The target is the tail assembly chaperone: MTTTAKTTRSAKAKAGRFYEILKEVGAEPYTLTPEIQIPRMGIDARNRWRDASYLSLQESVLQAQALASGAKHERKDFSETIERCLLGGQYDAVRELFADNAAAWDVFLNEIREFNKVDGTDLEVDEGKGDAPETSESSG

The starting binder is a nanobody, numbered sequentially along its chain: QLQLVESGGGLVQAGGSMRLSCAASRNIIGLYVGWHRQAPGKQRELVAKILVDVPFYADSVKGRFTISRDNTKNTVYLQMNSLKVEDTAVYYCAAGWKDDTFAYWGQGTQVTVSS

The two are predicted to dock like this:
């Protein structure tokens, strides 16, 4: 009696195209330690991550342009905003765990980007008109 | 995972030109992309890097090398002109989220400049 009901409910919960997509993407959290498991970014977190990443990129470009022209630009820092999107509710615990090792922190952040499939960027920028490929001069 | 593949290396006479290509498996627009080189017995050194359309060059290559990108192909180029024997090295493409921290590396392409 009770065994039949459990089996039926479990089987139905795993059917349909949604669950096939989850299998393709992976639904398991990232396990950093037995006590710290980090879920994938949800839609809202990924949208906030993208917005903060655009702002961070704009600041990097402004700083680079200022250096090239001898101007000054005080770069705004979006690192914490981006990191909170990636780590969600685990941010404070993870940040403290890596507090004494910046190199390990950087390795971990790259892994968490790969885990969320944002290790390349989904950002877009306009190409400047008139940019040309390199000249064809070569020696053989 | 993000993969970088270099091509275009080979043998060239001093004074000659060569163009290296770095093809990325995913969009790299928001990443720093750089070319590093390592000659035998020497440490790897940054040659050039680019963020979006803003290039940076090591002093040893300024005026001779040009870094550029083709966003329609996820590809970064290094145009090397006025090559010297001292430019002989394995050239690596690298990418990362921070100015001086590169997390993704290609396998390298050999550039040999003969006198």
């Amino acid at each position: 009696m009770t065994t039949t009901a459990k089996t039926t409910r479990s089987a139905k919960a795993k059917a349909g195209r949604f669950y096939e997509i989850l299998k393709e993407v992976g639904a398991e959290p990232y396990t950093l330690t037995p006590e710290i498991q980090i879920p994938r970014m949800g839609i809202d977190a990924r949208n906030r991550w993208r917005d903060a990443s655009y702002l961070s990129l704009q600041e990097s470009v402004l700083q680079a342009q200022a250096l090239a022209s001898g101007a000054k630009h005080e770069r705004k820092d979006f690192s914490e905003t981006i990191e909170r999107c990636l780590l969600g509710g685990q941010y404070d615990a993870v940040r403290e765990l890596f507090a004494d090792n910046a190199a390990a922190w950087d390795v971990f952040l790259n892994e968490i980007r790969e885990f969320n499939k944002v290790d390349g960027t989904d950002l877009e920028v306009d190409e400047g008109k008139g940019d040309a490929p390199e000249t064809s001069e070569s020696s053989g | 995972q993000l993969q970088l593949v270099e091509s275009g290396g080979g043998l060239v006479q001093a004074g000659g030109s060569m163009r290296l290509s770095c093809a990325a498996s995913r969009n790299i627009i928001g990443l720093y992309v750089g070319w590093h080189r390592q000659a035998p017995g020497k440490q790897r050194e940054l040659v050039a890097k680019i963020l979006v359309d803003v290039p940076f060059y090591a002093d040893s290559v300024k005026g001779r090398f040009t870094i550029s990108r083709d966003n329609t192909k996820n590809t970064v180029y290094l145009q090397m002109n006025s090559l010297k024997v001292e430019d002989t090295a394995v050239y690596y493409c690298a990418a990362g989220w921070k100015d001086d921290t590169f997390a993704y590396w290609g396998q390298g392409t050999q550039v040999t400049v003969s006198s």

Every structure here is a computed model, and every binding outcome is a prediction rather than a measurement.

Is a candidate with G30M and Y32W, both in the binder's CDR1 loop, likely to gain or lose affinity?

It is likely to gain, and becomes the running best. The starting binder has no reliable placement on the target, whereas now M30 rests against target S53 and Y54, and W32 grazes target A64. Added hydrophobic surface may help the loop settle, though neither change can be credited alone.

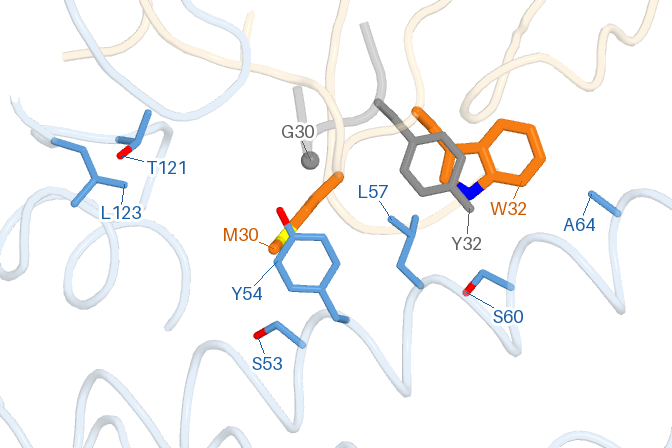
G30M and Y32W near target S53, Y54 and A64, with old side chains gray, new ones orange and target residues blue. Each close-up shows one of several predicted models, with close polar atoms joined by dashes; the description keeps to bonds found in a majority of the models.

Does binding drop with I29F in CDR1?

No, predicted binding holds about steady, and the change is not kept. Phenylalanine sits against target L57, which isoleucine only brushes, but binder F56 loses its contact with target L67. The gain and loss may cancel out.

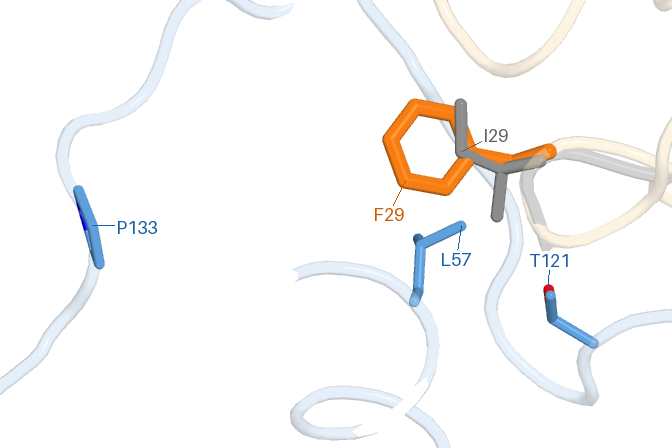
I29F near target L57 and T121.

Do I29F and M30G in CDR1, with D99E in CDR3, strengthen or weaken the complex?

They are predicted to strengthen it, and all three carry forward. The binder shifts, F29 reaches target G120, L123 and E124 as well as L57, and binder N27 gains a hydrogen bond to target E124. Restoring glycine gives up methionine's packing but may free the loop to seat the aromatic ring. Position 99 has no lasting target contact with either side chain.

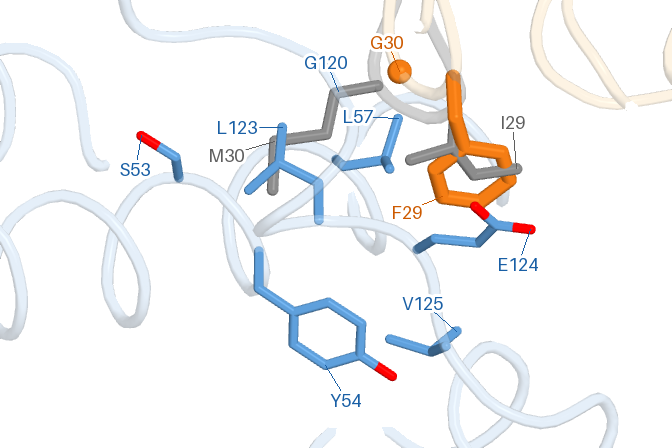
I29F and M30G near target Y54, L57, L123 and E124.

Does N27Y in CDR1 make the binder less effective?

Yes, far less effective in the model, so N27 stays. Asparagine lies against target G120 and T121, with a backbone-to-backbone hydrogen bond to G120 and another hydrogen bond to E124. Tyrosine keeps only the T121 contact, and the binder shifts, parting F29 from target E124 and V54 from target Q65. The site seems to suit a compact polar residue.

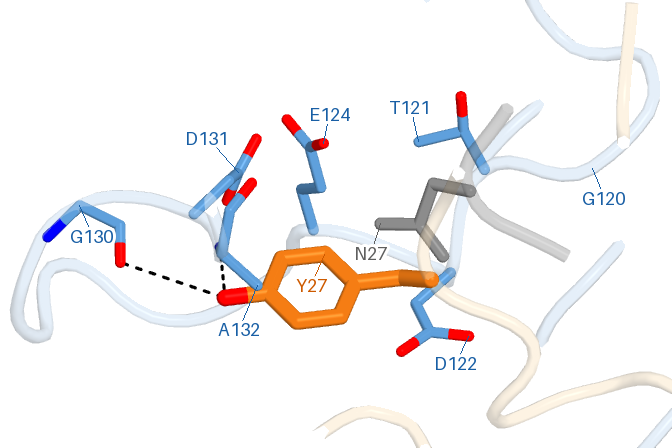
N27Y near target G120, T121 and E124.

Should F102Y in CDR3 go into the affinity-maturation round?

Yes, it is predicted to boost binding and joins the running best. Neither ring makes steady contact with the target, and binder V54 and F56 lose their packing against target Q65 and L67, respectively. The contacts do not explain this gain.

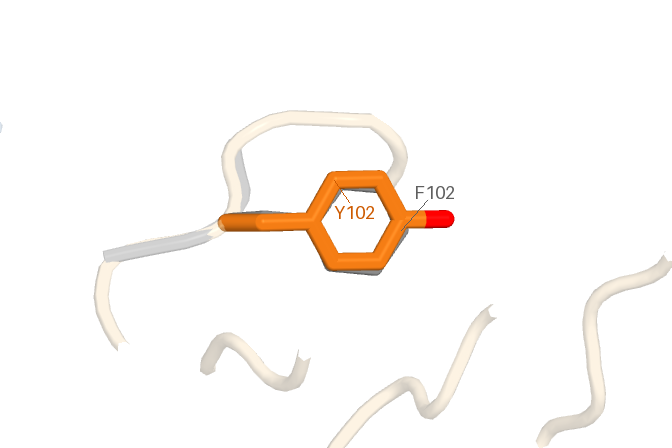
F102Y, with no target residue close enough to be drawn.

Is affinity likely to rise or fall with R26Y in CDR1 and Y104E in CDR3?

It is likely to fall sharply, and both are set aside. Binder R26 forms a salt bridge with target E114, while Y104 packs against and hydrogen-bonds to target N110 and E114. In the shifted complex, Y26 leans on target D119 and E104 finds no steady partner. Removing a positive charge and adding a negative one probably suits this acidic patch poorly.

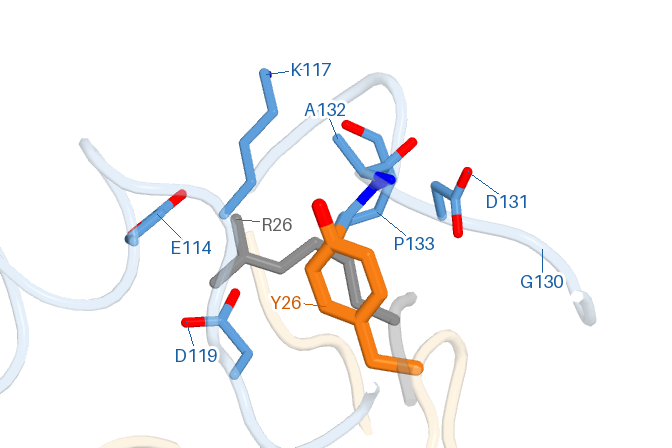
R26Y near target E114, K117 and D119.

Does binding drop with F29I in CDR1 and L51T in CDR2?

Yes, predicted binding drops steeply, so the running best stands. Binder F29 nestles among target L57, G120, L123 and E124, and L51 covers target L57, S60 and V61. With both replaced, the model cannot place the binder with confidence. Shrinking two hydrophobic side chains around target L57 plausibly removes an anchor.

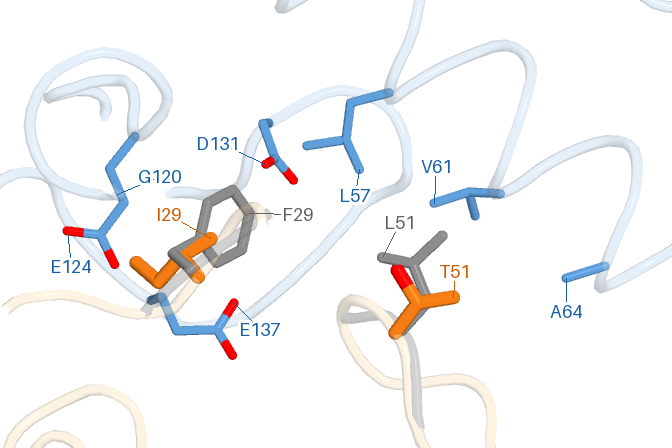
F29I and L51T, laid onto the earlier design's pose, near target L57, V61 and E124.

Does W97Y in CDR3 strengthen or weaken the complex?

It weakens the modelled complex greatly and is dropped. Tryptophan spans target R113, V118, D119 and L123; tyrosine retains only R113 and adds a hydrogen bond to the target's G120 backbone. The binder moves, its R26 switching salt bridges from target E114 to D119 and its N27 letting go of target G120. The new polar contacts apparently cannot replace the broad indole ring.

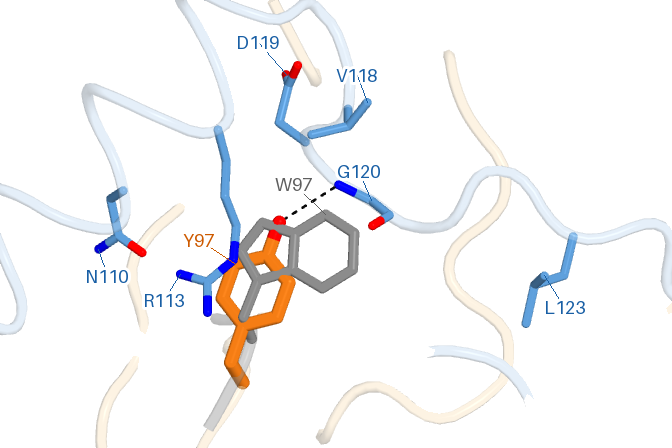
W97Y near target R113, V118, G120 and L123.

Do R26K in CDR1, with T101Q and Y104N in CDR3, make the binder less effective?

Yes, much less effective by prediction, and none is kept. Lysine preserves the charge but pairs with target D119 instead of E114. Q101 only skims target D106, where threonine packs, and N104 lacks tyrosine's hydrogen bonds to target N110 and E114. The shifted binder forms new hydrogen bonds elsewhere, but these seem not to compensate, and its N27 loses those to target G120 and E124.

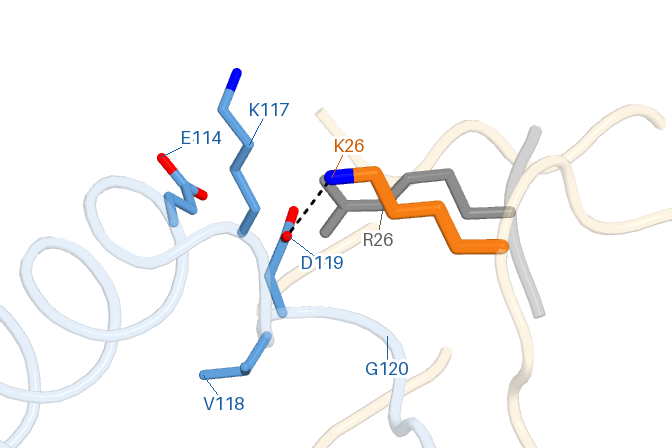
R26K near target E114, D119 and G120.

Should F29Y, F56L and T101I, one in each CDR, go forward for affinity maturation?

Yes, together they are expected to improve binding, and this candidate becomes the running best. Y29 keeps phenylalanine's partners, L56 meets target L67 and A68 rather than A64, and I101 has only a glancing contact with target D106. Binder W32 now packs against target A64, V54 against target Q65, and framework N71 hydrogen-bonds to target E124. Fuller coverage of the target helix may explain the gain, though no change is tested alone.

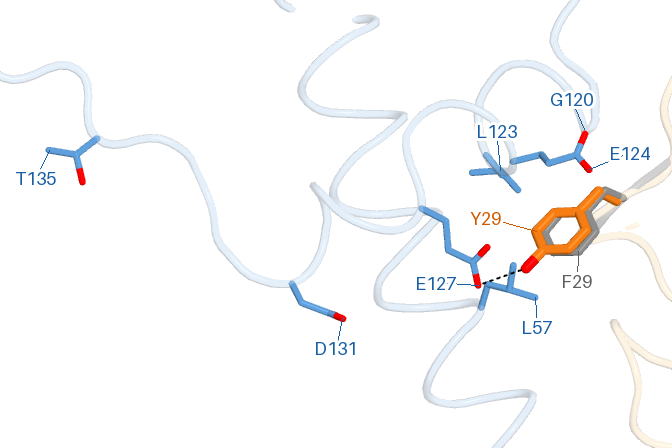
F29Y near target L57, G120, L123 and E124.

On this running best, is N27Y likely to gain or lose affinity?

It is likely to lose, and asparagine remains. This time tyrosine preserves the hydrogen bonds to target G120 and E124, but binder Y29 loses target L57 and N71 loses its bond to target E124. The larger ring may fit locally at its neighbours' expense.

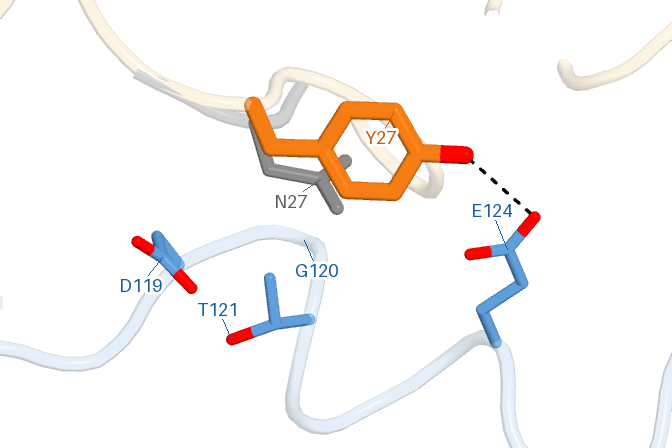
N27Y near target D119, G120, T121 and E124.

Does binding drop with N27L in CDR1 and V54Y in CDR2?

Yes, computed binding drops a long way, and neither is adopted. No dependable pose remains. Leucine has no polar side chain to offer target E124, and tyrosine may be too bulky where valine fits against target A64 and Q65. Either or both could be responsible.

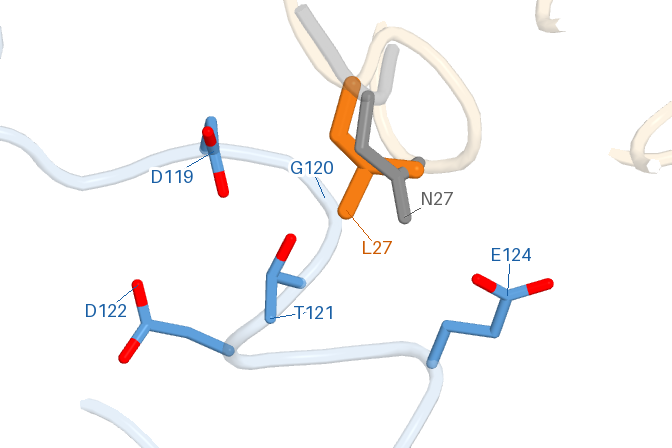
N27L, laid onto the earlier design's pose, near target G120, T121 and E124.

Do V52I in CDR2 and W97F in CDR3 strengthen or weaken the complex?

They are predicted to weaken it severely and are discarded. I52 keeps valine's contacts with target L57 and V61, but F97 holds only target R113, giving up V118, D119 and L123. The binder shifts, and its L2 loses a backbone hydrogen bond to target E114. The resemblance to W97Y points to the smaller ring as the likelier cause.

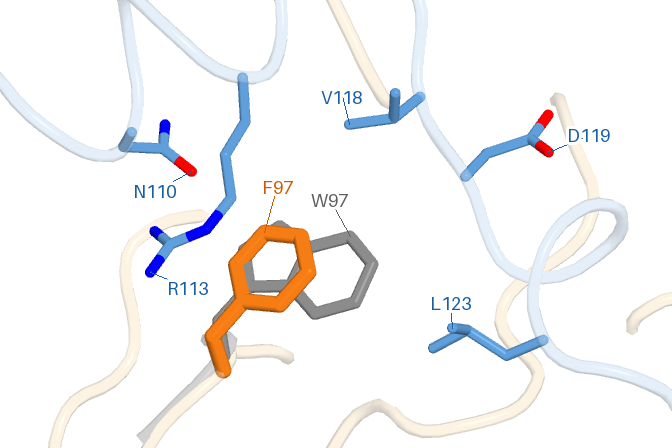
W97F near target R113, V118, D119 and L123.

Do N27Q in CDR1, with W97L and I101R in CDR3, leave the binder less effective?

Yes, far less effective in the model, so the running best is unchanged. The binder adopts a different pose. Q27 has just a hydrogen bond to the target's G120 backbone, L97 leaves tryptophan's site to brush target E124 and V125, and R101 has no steady partner. Losing the indole probably matters, though its share cannot be separated out.

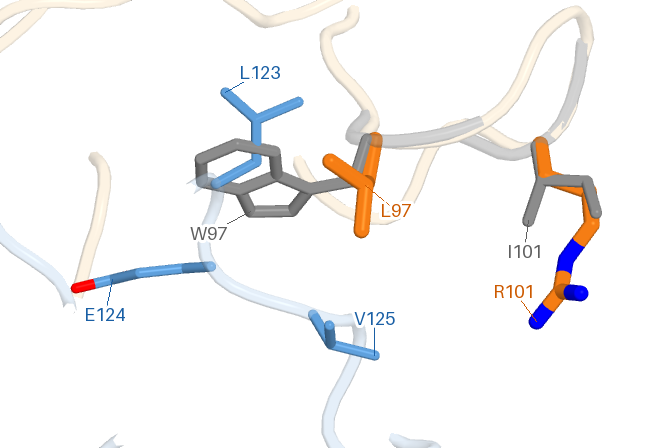
W97L and I101R, with the old binder laid onto the new pose, near target L123, E124 and V125.

Does Y104M in CDR3 belong in the affinity-maturation round?

No, it is predicted to undermine binding. Methionine merely grazes target N110, whereas tyrosine packs and hydrogen-bonds with both N110 and E114. Binder N27 gains a hydrogen bond to target T121, apparently too little to offset the loss of a flat ring with a polar tip.

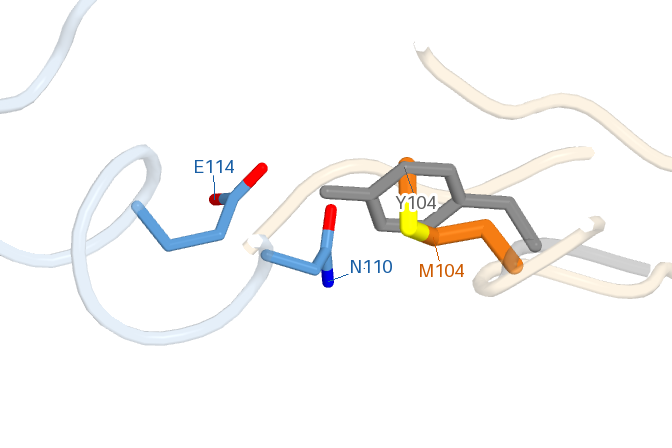
Y104M near target N110 and E114.

Is a candidate with N27T, V54Y and Y104N, spread across the three CDRs, likely to gain or lose affinity?

It is likely to lose a great deal and is not kept. T27 still bonds to target E124 but loses the backbone bond to G120. Binder Y54 keeps target Q65 but not A64, and N104 scarcely reaches target N110. Binder L2, Y29 and N71 also lose contacts, suggesting that the interface loosens in several places.

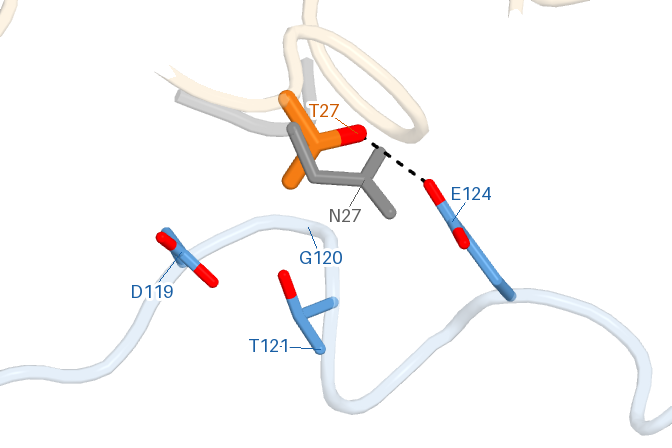
N27T near target D119, G120, T121 and E124.

Does binding drop with Y29L and W32Y in CDR1 and V54I in CDR2?

Yes, predicted binding drops heavily, and the running best stands. The model finds no reliable placement. Smaller side chains at binder positions 29 and 32 may leave gaps at target L57, L123 and A64, while isoleucine adds bulk beside target A64 and Q65. Their separate effects are unknown.

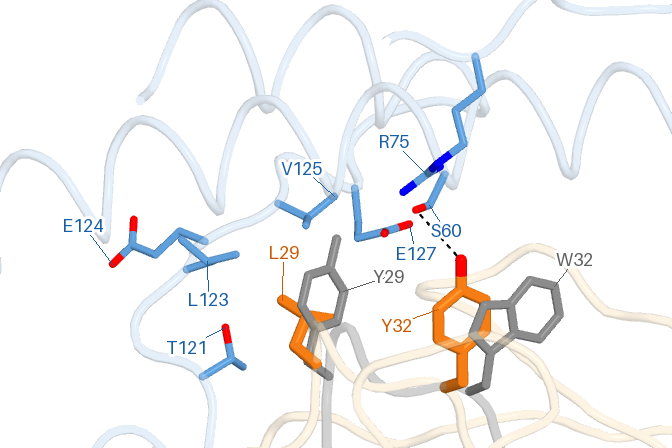
Y29L and W32Y near target S60, L123 and E124.

The best design overall carries I29Y, Y32W, F56L, D99E, T101I and F102Y, and is predicted to bind far better than the start, with a confidently modelled interface: QLQLVESGGGLVQAGGSMRLSCAASRNIYGLWVGWHRQAPGKQRELVAKILVDVPLYADSVKGRFTISRDNTKNTVYLQMNSLKVEDTAVYYCAAGWKEDIYAYWGQGTQVTVSS

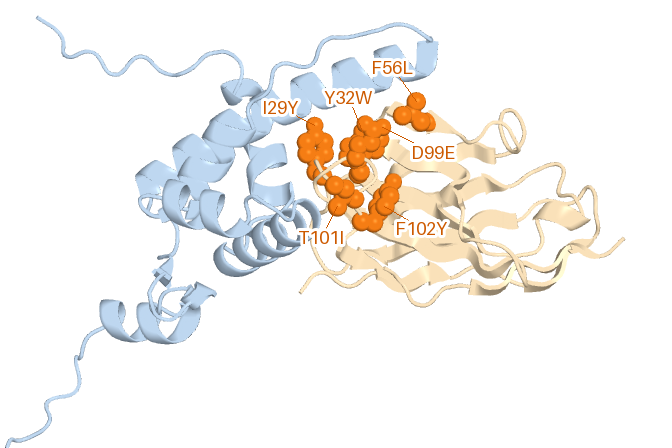
The final complex, with the target pale blue, the binder pale orange and side chains that differ from the start as orange spheres.

What does this target want from a binder?

The predictions favor hydrophobic cover along the target helix from L57 to A68, supplied by binder W32, L51, V52, V54 and L56. They also favor an aromatic ring at binder position 29, bridging target L57 and the stretch from G120 to E124, and tryptophan at 97, spanning target R113, V118, D119 and L123.

Among polar contacts, they favor the binder's compact N27 against target G120 and E124, its R26 paired with target E114, and its Y104 bonded to target N110 and E114. Binder K98 adds a salt bridge to target D106, and framework L2 and N71 add hydrogen bonds, though these positions are never varied.

The predictions argue most directly against tyrosine at binder position 27 or 97 and methionine at 104. Replacing R26, making position 51 smaller and polar, enlarging 54 or removing the ring at 29 also looks unfavorable, although that evidence comes only from combined changes.